Interviewer: The target is a histidine phosphatase family protein.

Target sequence: MSVVQGHPKFDPNRLKQGGYVLYFRHGSAEVGKDIKDNSKEHWWQSTDPSLTRQLDDKGTRQALSIGSAMREEHIPVDEVLCSEFRRTEDTAFLMGLGRPQRSSDLTPLAYDDSTLPERIEKHLNHEPAPGNNTILVAHGHVTELFGELDEGDAAVFDPGAGKSEFVGFIDYEDWNLQ

Starting binder sequence: MSRELYAVEQDDGTILARYYVDDVAYDLVLIPIGDGMYEIVNDDPDVEISEEVLEEIVEVLRSRGFNVDGVLR

This is the structural model for those sequences.
């Protein structure tokens, strides 16, 4: 178990060698509101802002800027996963690091949330392809894994020896963004 | 009824695109074929793209400056 004290920073240049799993919270999503009513079939997957929050203009710019910075710095990425919420899929798509694959393991609210940390940990523990990093784009509902995570920020994990270790944050402002 | 096109260029020069019609996503890859032209490939074989939707996609892509031949591969 990791206890997060303070807000330790991870140097993005270390990503150039690969071997890390980056857990992003989706970009800013202030359009609409989550109804959180599972009697509405698949409400979490909708593009309708009356059913679930959608990425806003700031969130769009965040995703584009993060992806551009990672490509400009030649950070290797093999796999991109997202939750089943449109705001996470849109964030992941707009990063432009490969077409994201949806995973219910990353989805809060729609399933049993008591299993969410364990479902996420399976992906945090999975070693990336050699020389590459893995991108997960999801939510801030699992503070026991890394503490508070703001929209557009990432918690970085090292899955070495089959059990992932939290190794620091990359805040949105930490990328070499213009 | 909402329409949204996302398009991002990959390092190999291909364009990943997604066209939303309400909750339906149409996943596309634009593959450069020379002379500034792209061919459109359906990147999700489980989702059929009707002729009507393809016409919309072609129009939107052209409005965004992509030179496409209007044929789905």
């Amino acid at each position: 178990m990791s206890v997060v004290q303070g807000h330790p920073k991870f140097d993005p240049n270390r990503l150039k060698q690969g071997g890390y799993v980056l857990y992003f919270r989706h970009g800013s999503a202030e359009v609409g509101k989550d109804i959180k009513d599972n009697s509405k079939e698949h409400w979490w997957q909708s593009t309708d802002p009356s059913l679930t929050r959608q990425l806003d203009d700031k969130g769009t710019r965040q995703a584009l800027s993060i992806g551009s910075a990672m490509r400009e710095e030649h950070i290797p990425v093999d796999e991109v996963l997202c939750s089943e919420f449109r705001r996470t899929e849109d964030t992941a798509f707009l990063m432009g690091l490969g077409r994201p694959q949806r995973s219910s393991d990353l989805t809060p609210l729609a399933y049993d949330d008591s299993t969410l940390p364990e479902r996420i940990e399976k992906h945090l523990n999975h070693e990336p392809a050699p020389g590459n990093n893995t991108i997960l784009v999801a939510h801030g509902h699992v503070t026991e894994l890394f503490g508070e995570l703001d929209e557009g920020d990432a918690a970085v994990f090292d899955p070495g020896a089959g059990k992932s270790e939290f190794v620091g944050f990359i805040d949105y402002e930490d990328w070499n963004l213009q | 009824m909402s329409r949204e096109l996302y398009a991002v260029e990959q390092d190999d020069g291909t364009i990943l695109a997604r066209y939303y019609v309400d909750d339906v996503a149409y996943d596309l890859v634009l593959i450069p074929i020379g002379d500034g032209m792209y061919e459109i490939v359906n990147d999700d074989p489980d989702v059929e793209i009707s002729e009507e939707v393809l016409e919309e996609i072609v129009e939107v892509l052209r409005s965004r400056g992509f030179n496409v031949d209007g044929v789905l591969r």

Designer: All structures and binding effects here are computed estimates that only experiments could confirm.

Interviewer: What do Ala17→Glu, Arg18→Lys, Asp23→Lys and Asp27→Asn do to the binder?

Designer: They make it a far poorer predicted binder, with no reliable placement on the target. Originally, binder Arg18 and Asp27 form salt bridges with target Glu89 and Arg99 respectively, and binder Asp23 hydrogen-bonds to target Ser46 and Thr47. Disturbing this polar network probably hurts, though no single mutation can be blamed.

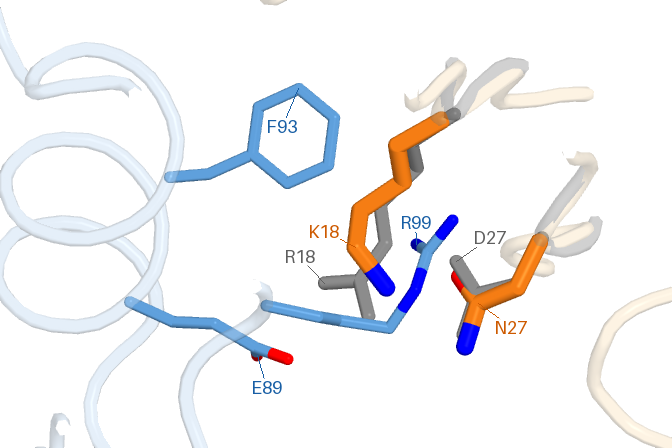
Arg18→Lys and Asp27→Asn overlaid on the earlier pose, with old side chains gray, new ones orange, and target Glu89, Phe93 and Arg99 blue. Throughout, dashed lines are the polar contacts of just the one model drawn; the text goes by what most predictions agree on, which may be fewer bonds.

Interviewer: What about Gln10→Asn alone, in the first strand?

Designer: It scores below the starting sequence, which remains the working design. Glutamine only grazes target Gly98, and asparagine keeps the amide on a shorter chain. So faint a contact doesn't explain why the binding position becomes uncertain.

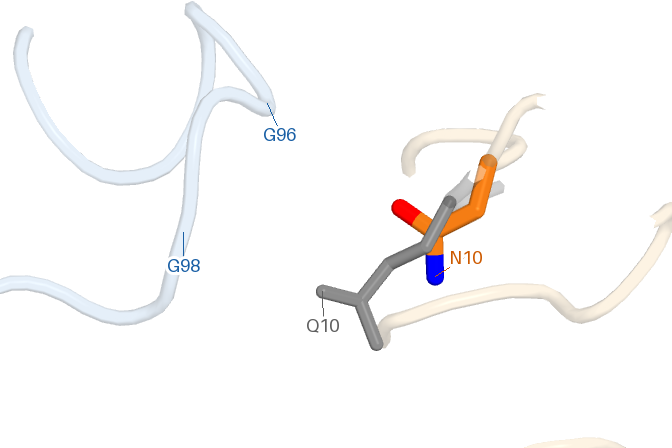
Gln10→Asn beside target Gly96 and Gly98.

Interviewer: How does the variant with Val8→Arg, Ile15→Val, Leu28→Val and Glu39→Ser fare?

Designer: The predicted effect is negative, and the complex is ill defined. Binder Ile15 and Glu39 have no lasting contacts, and Leu28 bonds to target Arg99 through its backbone. Binder Val8, however, rests against target Leu94 and Gly96, where a long, charged arginine plausibly fits badly.

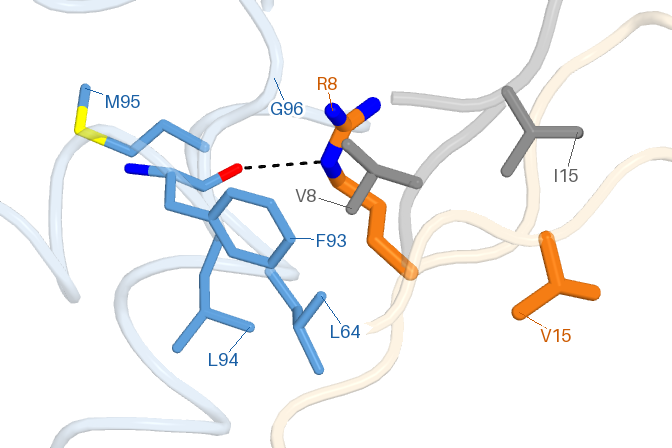
Val8→Arg and Ile15→Val with target Leu64, Phe93, Leu94 and Gly96.

Interviewer: And Ala7→Phe, Val8→Gly, Arg18→Trp and Leu28→Ile?

Designer: That variant scores far below the working design and has no dependable binding position. Glycine removes the side chain that meets target Leu94 and tends to weaken strands, while tryptophan cannot replace the salt bridge to target Glu89. Either could contribute.

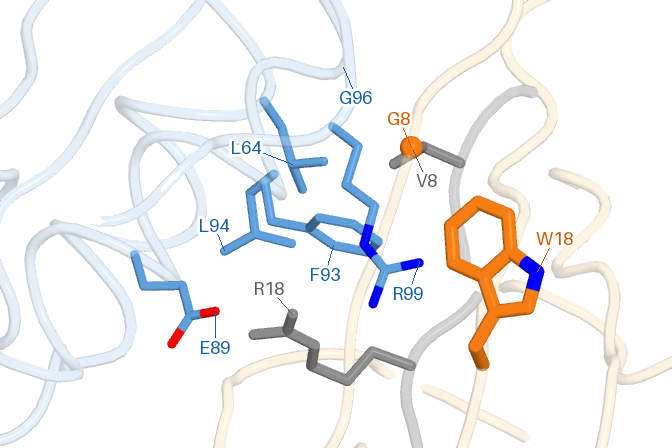
Arg18→Trp and Val8→Gly with target Glu89, Phe93, Leu94 and Gly96.

Interviewer: What happens with Val8→Met and Asp27→Glu?

Designer: The result is a poorer predicted binder, uncertainly placed. Both mutations keep their chemical class but add length. Binder Val8 already reaches target Leu94, and Asp27, in the third strand, reaches target Arg99, so the extra length may be hard to accommodate.

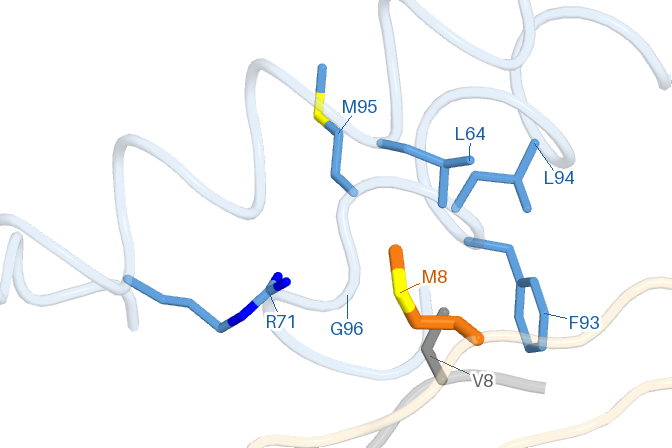
Val8→Met among target Leu64, Arg71, Leu94 and Gly96.

Interviewer: What comes of Leu16→Ala with Tyr20→Asp, both in the second strand?

Designer: The predicted effect is strongly negative, with no convincing complex. Binder Leu16 lies against target Phe93, Gly98 and Arg99. Binder Tyr20 touches target Thr47 and Arg86 and hydrogen-bonds to Asp90. Aspartate would lose the ring and bring negative charge toward that target acid, a likely penalty, although the pair isn't separated here.

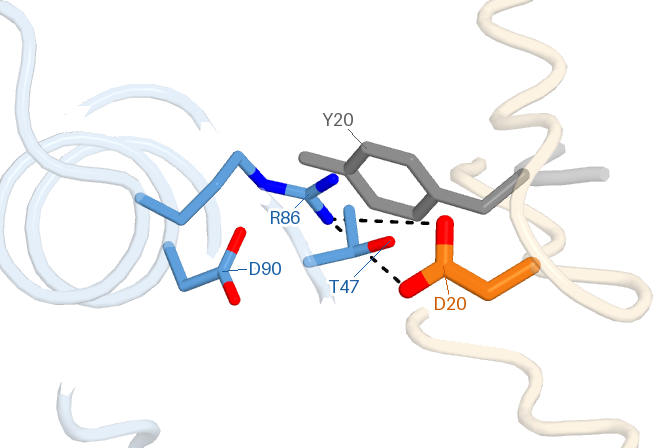
Tyr20→Asp with target Thr47, Arg86 and Asp90.

Interviewer: How about Ser2→Thr, Ala17→Phe, Asp22→Tyr and Asp27→Arg?

Designer: This is a much poorer predicted binder, and its orientation is unresolved. Binder Ser2 and Ala17 hardly meet the target, and Asp22 bonds to target Thr47 through its backbone. The clearest suspect is the charge reversal at binder position 27, which would face target Arg99 with another arginine.

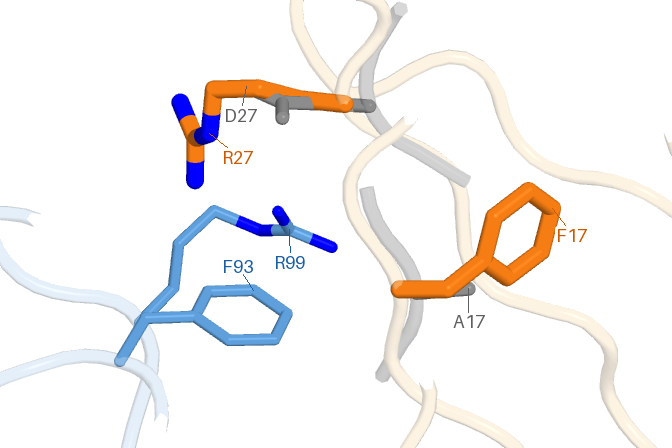
Asp27→Arg and Ala17→Phe overlaid on the earlier pose, with target Phe93 and Arg99.

Interviewer: What does the loop mutation Asp43→Thr do by itself?

Designer: It scores far below the working design. Binder Asp43 sits against target Arg99 in a salt bridge, which neutral threonine cannot form, and the variant finds no reliable placement. That suggests the charge, or the loop shape aspartate allows, matters here.

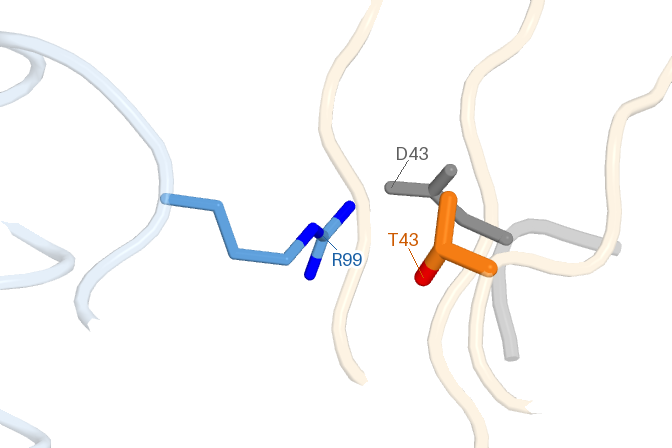
Asp43→Thr overlaid on the earlier pose beside target Arg99.

Interviewer: And Gln10→Phe, Leu16→Glu, Asp22→Ile and Leu28→Thr together?

Designer: Their predicted effect is negative. Glutamate would put a charge where binder Leu16 covers the nonpolar ring of target Phe93. Binder positions 22 and 28 bond through the backbone, so their side-chain effects are harder to read, particularly as the new complex is uncertain.

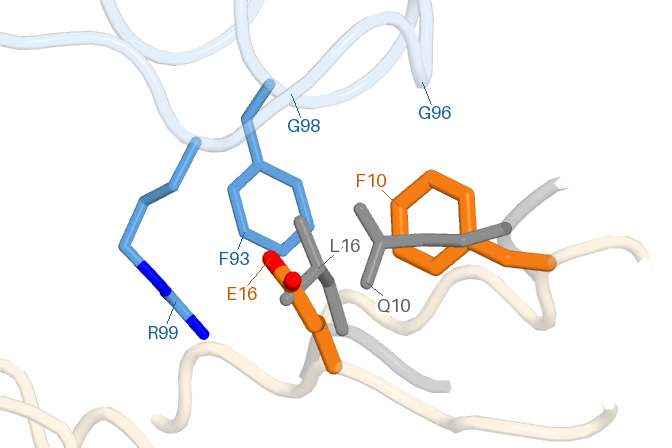
Leu16→Glu and Gln10→Phe overlaid on the earlier pose, with target Phe93, Gly96, Gly98 and Arg99.

Interviewer: Where do Leu16→Ile, Tyr20→Phe, Asp27→Tyr and Asp43→Pro land?

Designer: They score far below the working design, without a trustworthy binding position. Phenylalanine lacks the hydroxyl that bonds to target Asp90, and the acids that pair with target Arg99 disappear. Those losses may add up. The starting sequence still stands.

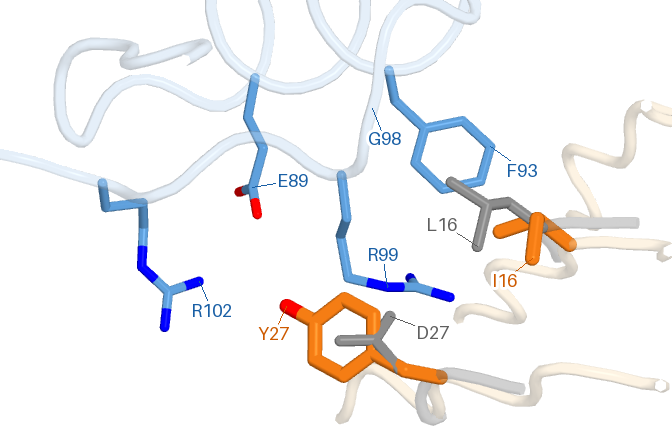
Leu16→Ile and Asp27→Tyr overlaid on the earlier pose, with target Glu89, Phe93, Arg99 and Arg102.

Interviewer: What about the loop mutation Asp44→Asn?

Designer: It gives a far better predicted binder and becomes the working design. The aspartate has no stable target contact, and asparagine only brushes target Arg99, but the surroundings shift. Binder Asp43 gains a backbone hydrogen bond to that arginine, Tyr20 settles against target Asp90, and Val8 trades target Gly96 for Leu64. Binder Leu16 loses target Gly98 and Arg99. Removing a charge next to binder Asp43 may ease repulsion within the loop and let it sit better.

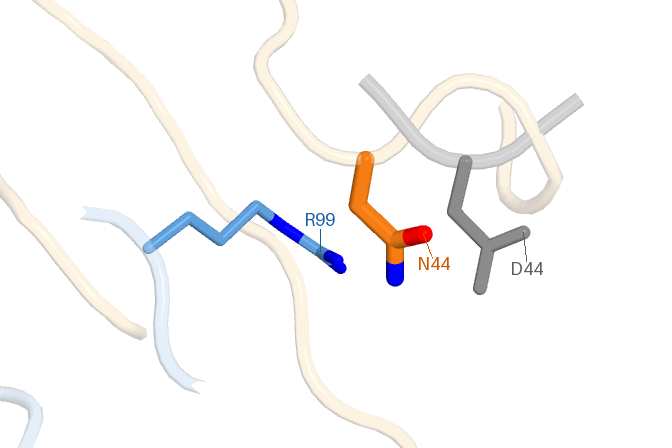
Asp44→Asn beside target Arg99.

Interviewer: On that background, what do Arg18→Gln and Tyr20→Met do?

Designer: The predicted effect is strongly negative, and the placement becomes unreliable. Binder Arg18 pairs with target Glu89 and leans on Phe93, while binder Tyr20 now hydrogen-bonds to target Arg86 and Asp90. Glutamine lacks the charge and methionine the hydroxyl-bearing ring, so the hold on this target helix probably suffers.

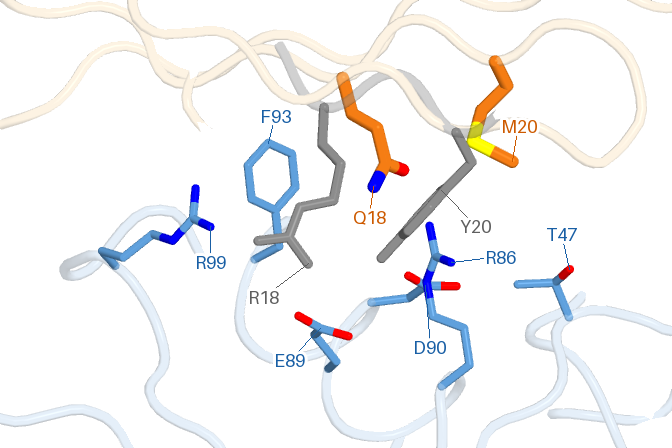
Arg18→Gln and Tyr20→Met with target Arg86, Glu89, Asp90 and Phe93.

Interviewer: How does Ala7→Thr, in the first strand, compare?

Designer: It scores far below the working design. Alanine skims target Leu64 and Leu94, whereas threonine skims target Phe93. Binder Val8 loses target Leu64, and binder Asp23 gains contact with target Ser46. The branched side chain may nudge the strand, but these modest changes don't account for so large a drop.

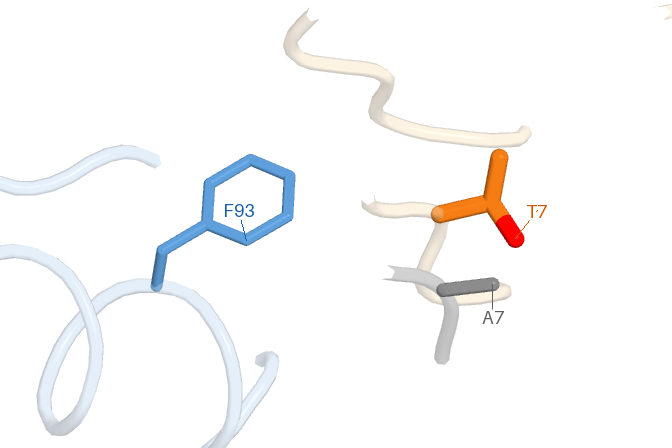
Ala7→Thr near target Phe93.

Interviewer: And Tyr20→Trp alone?

Designer: That is a far poorer predicted binder, with no well-defined complex. Tryptophan is aromatic too, but bulkier and without the hydroxyl available to target Arg86 and Asp90. The site seems to need tyrosine's particular shape and hydrogen bonding.

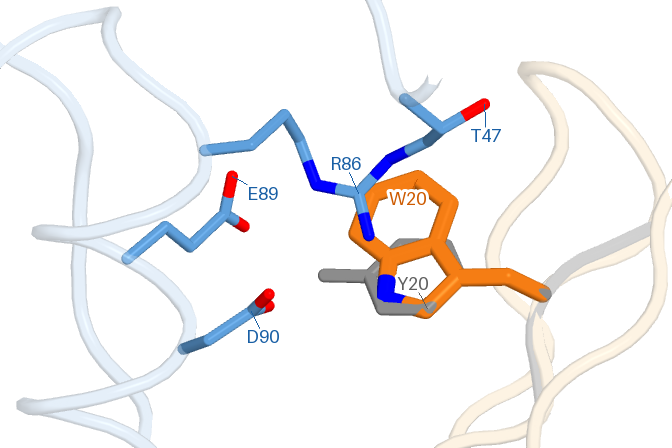
Tyr20→Trp overlaid on the earlier pose, with target Thr47, Arg86, Glu89 and Asp90.

Interviewer: What happens with Gln10→Leu and Leu16→Ala?

Designer: The variant scores above the working design, and both mutations carry forward. Leucine nestles against target Arg71 and Gly96, which glutamine only grazes, and alanine still reaches target Phe93. Binder Glu4 gains a salt bridge to target Arg86, while binder Val8 exchanges target Leu94 for Gly96. Leucine's nonpolar packing may drive the gain, though it isn't isolated. Alanine's acceptability here also points toward Tyr20→Asp as the trouble in their earlier pairing.

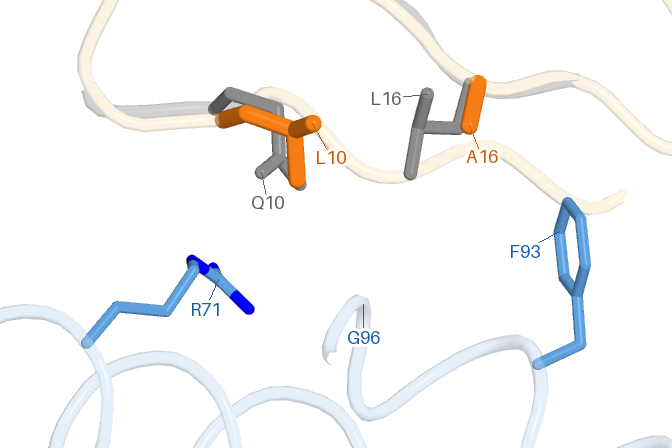
Gln10→Leu and Leu16→Ala with target Arg71, Phe93 and Gly96.

Interviewer: What follows from Arg18→Ile with Asp27→Glu?

Designer: A much poorer predicted binder, which sits differently on the target. The salt bridges from these positions to target Glu89 and Arg99 are gone. Isoleucine makes only glancing contact with target Phe93, Leu94 and Gly96, and glutamate pairs with target Arg71 instead. The original charge pairs probably help set the orientation.

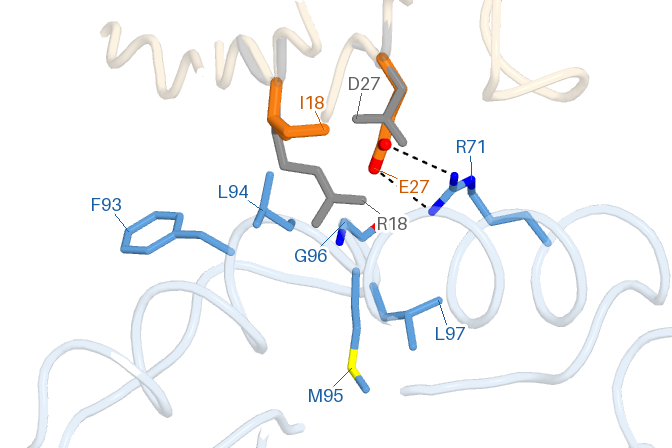
Arg18→Ile and Asp27→Glu, with the old binder overlaid on the new pose, near target Arg71, Phe93, Leu94 and Gly96.

Interviewer: How about Ser2→Asn, Glu4→Ile, Tyr6→Leu and Asp11→Asn?

Designer: The predicted effect is positive, so all four join the working design. Binder Ser2 has no lasting contact, but asparagine hydrogen-bonds to target Thr47, including its backbone. Leucine keeps tyrosine's packing against target Asp90, Phe93 and Leu94 without its hydrogen bond. Binder positions 4 and 11 give up salt bridges to target Arg86 and Arg71 for faint contacts, and binder Ala16 leaves target Phe93. The new hold on the target loop may outweigh those losses, but credit belongs to the set.

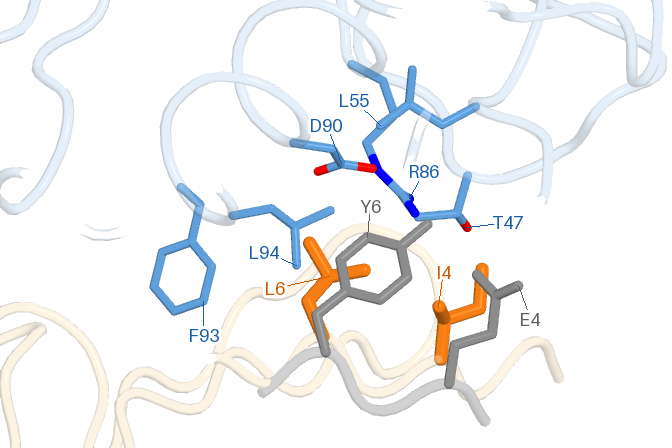
Tyr6→Leu and Glu4→Ile with target Thr47, Arg86, Asp90, Phe93 and Leu94.

Interviewer: What does Ala17→Gln do in the second strand?

Designer: It scores below the working design and is dropped. Either side chain only brushes target Phe93. Binder Ile4 gains contact with target Thr47, but binder Leu6 loses target Leu94, and binder Asn44 loses the hydrogen bond it now makes to target Arg99. The cost appears indirect, perhaps from a small shift of the sheet.

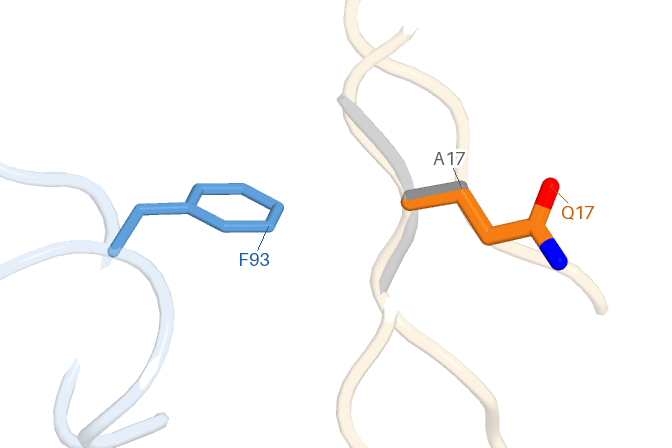
Ala17→Gln near target Phe93.

Interviewer: Which design is best overall?

Designer: The one carrying Ser2→Asn, Glu4→Ile, Tyr6→Leu, Gln10→Leu, Asp11→Asn, Leu16→Ala and Asp44→Asn. It is a far better predicted binder than the start, with a confidently modelled interface.

Its sequence: MNRILLAVELNDGTIAARYYVDDVAYDLVLIPIGDGMYEIVNDNPDVEISEEVLEEIVEVLRSRGFNVDGVLR

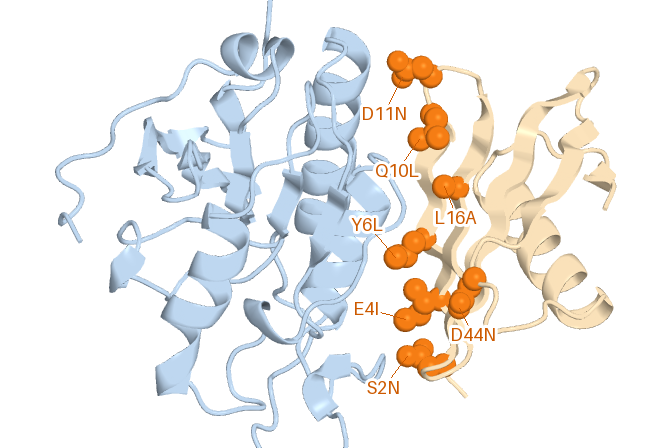
The whole final complex, with the target pale blue, the binder pale orange and side chains that differ from the start as orange spheres.

Interviewer: What does this target want from a binder?

Designer: The predictions favor a nonpolar strip flanked by specific polar partners. Binder Leu6, Val8 and Leu10 supply moderately sized aliphatic side chains across target Phe93, Leu94, Leu64, Gly96 and Arg71. Alongside them, binder Arg18 offers a positive charge to target Glu89, and binder Tyr20 offers a ring to target Arg86 and a hydroxyl to Asp90.

Around target Arg99, they favor short acids at binder positions 27 and 43, with neutral asparagine at 44, the only gain traced to a single mutation. Target Thr47 takes hydrogen bonds from binder Asn2, Asp23 and the backbone of Asp22.

They disfavor threonine at binder position 43, tryptophan at 20, asparagine at 10, and enlarging the alanines at 7 and 17, even though those hardly touch the target. Replacing binder Val8, Arg18 or Asp27 also looks unfavorable, although that evidence comes only from combined mutations.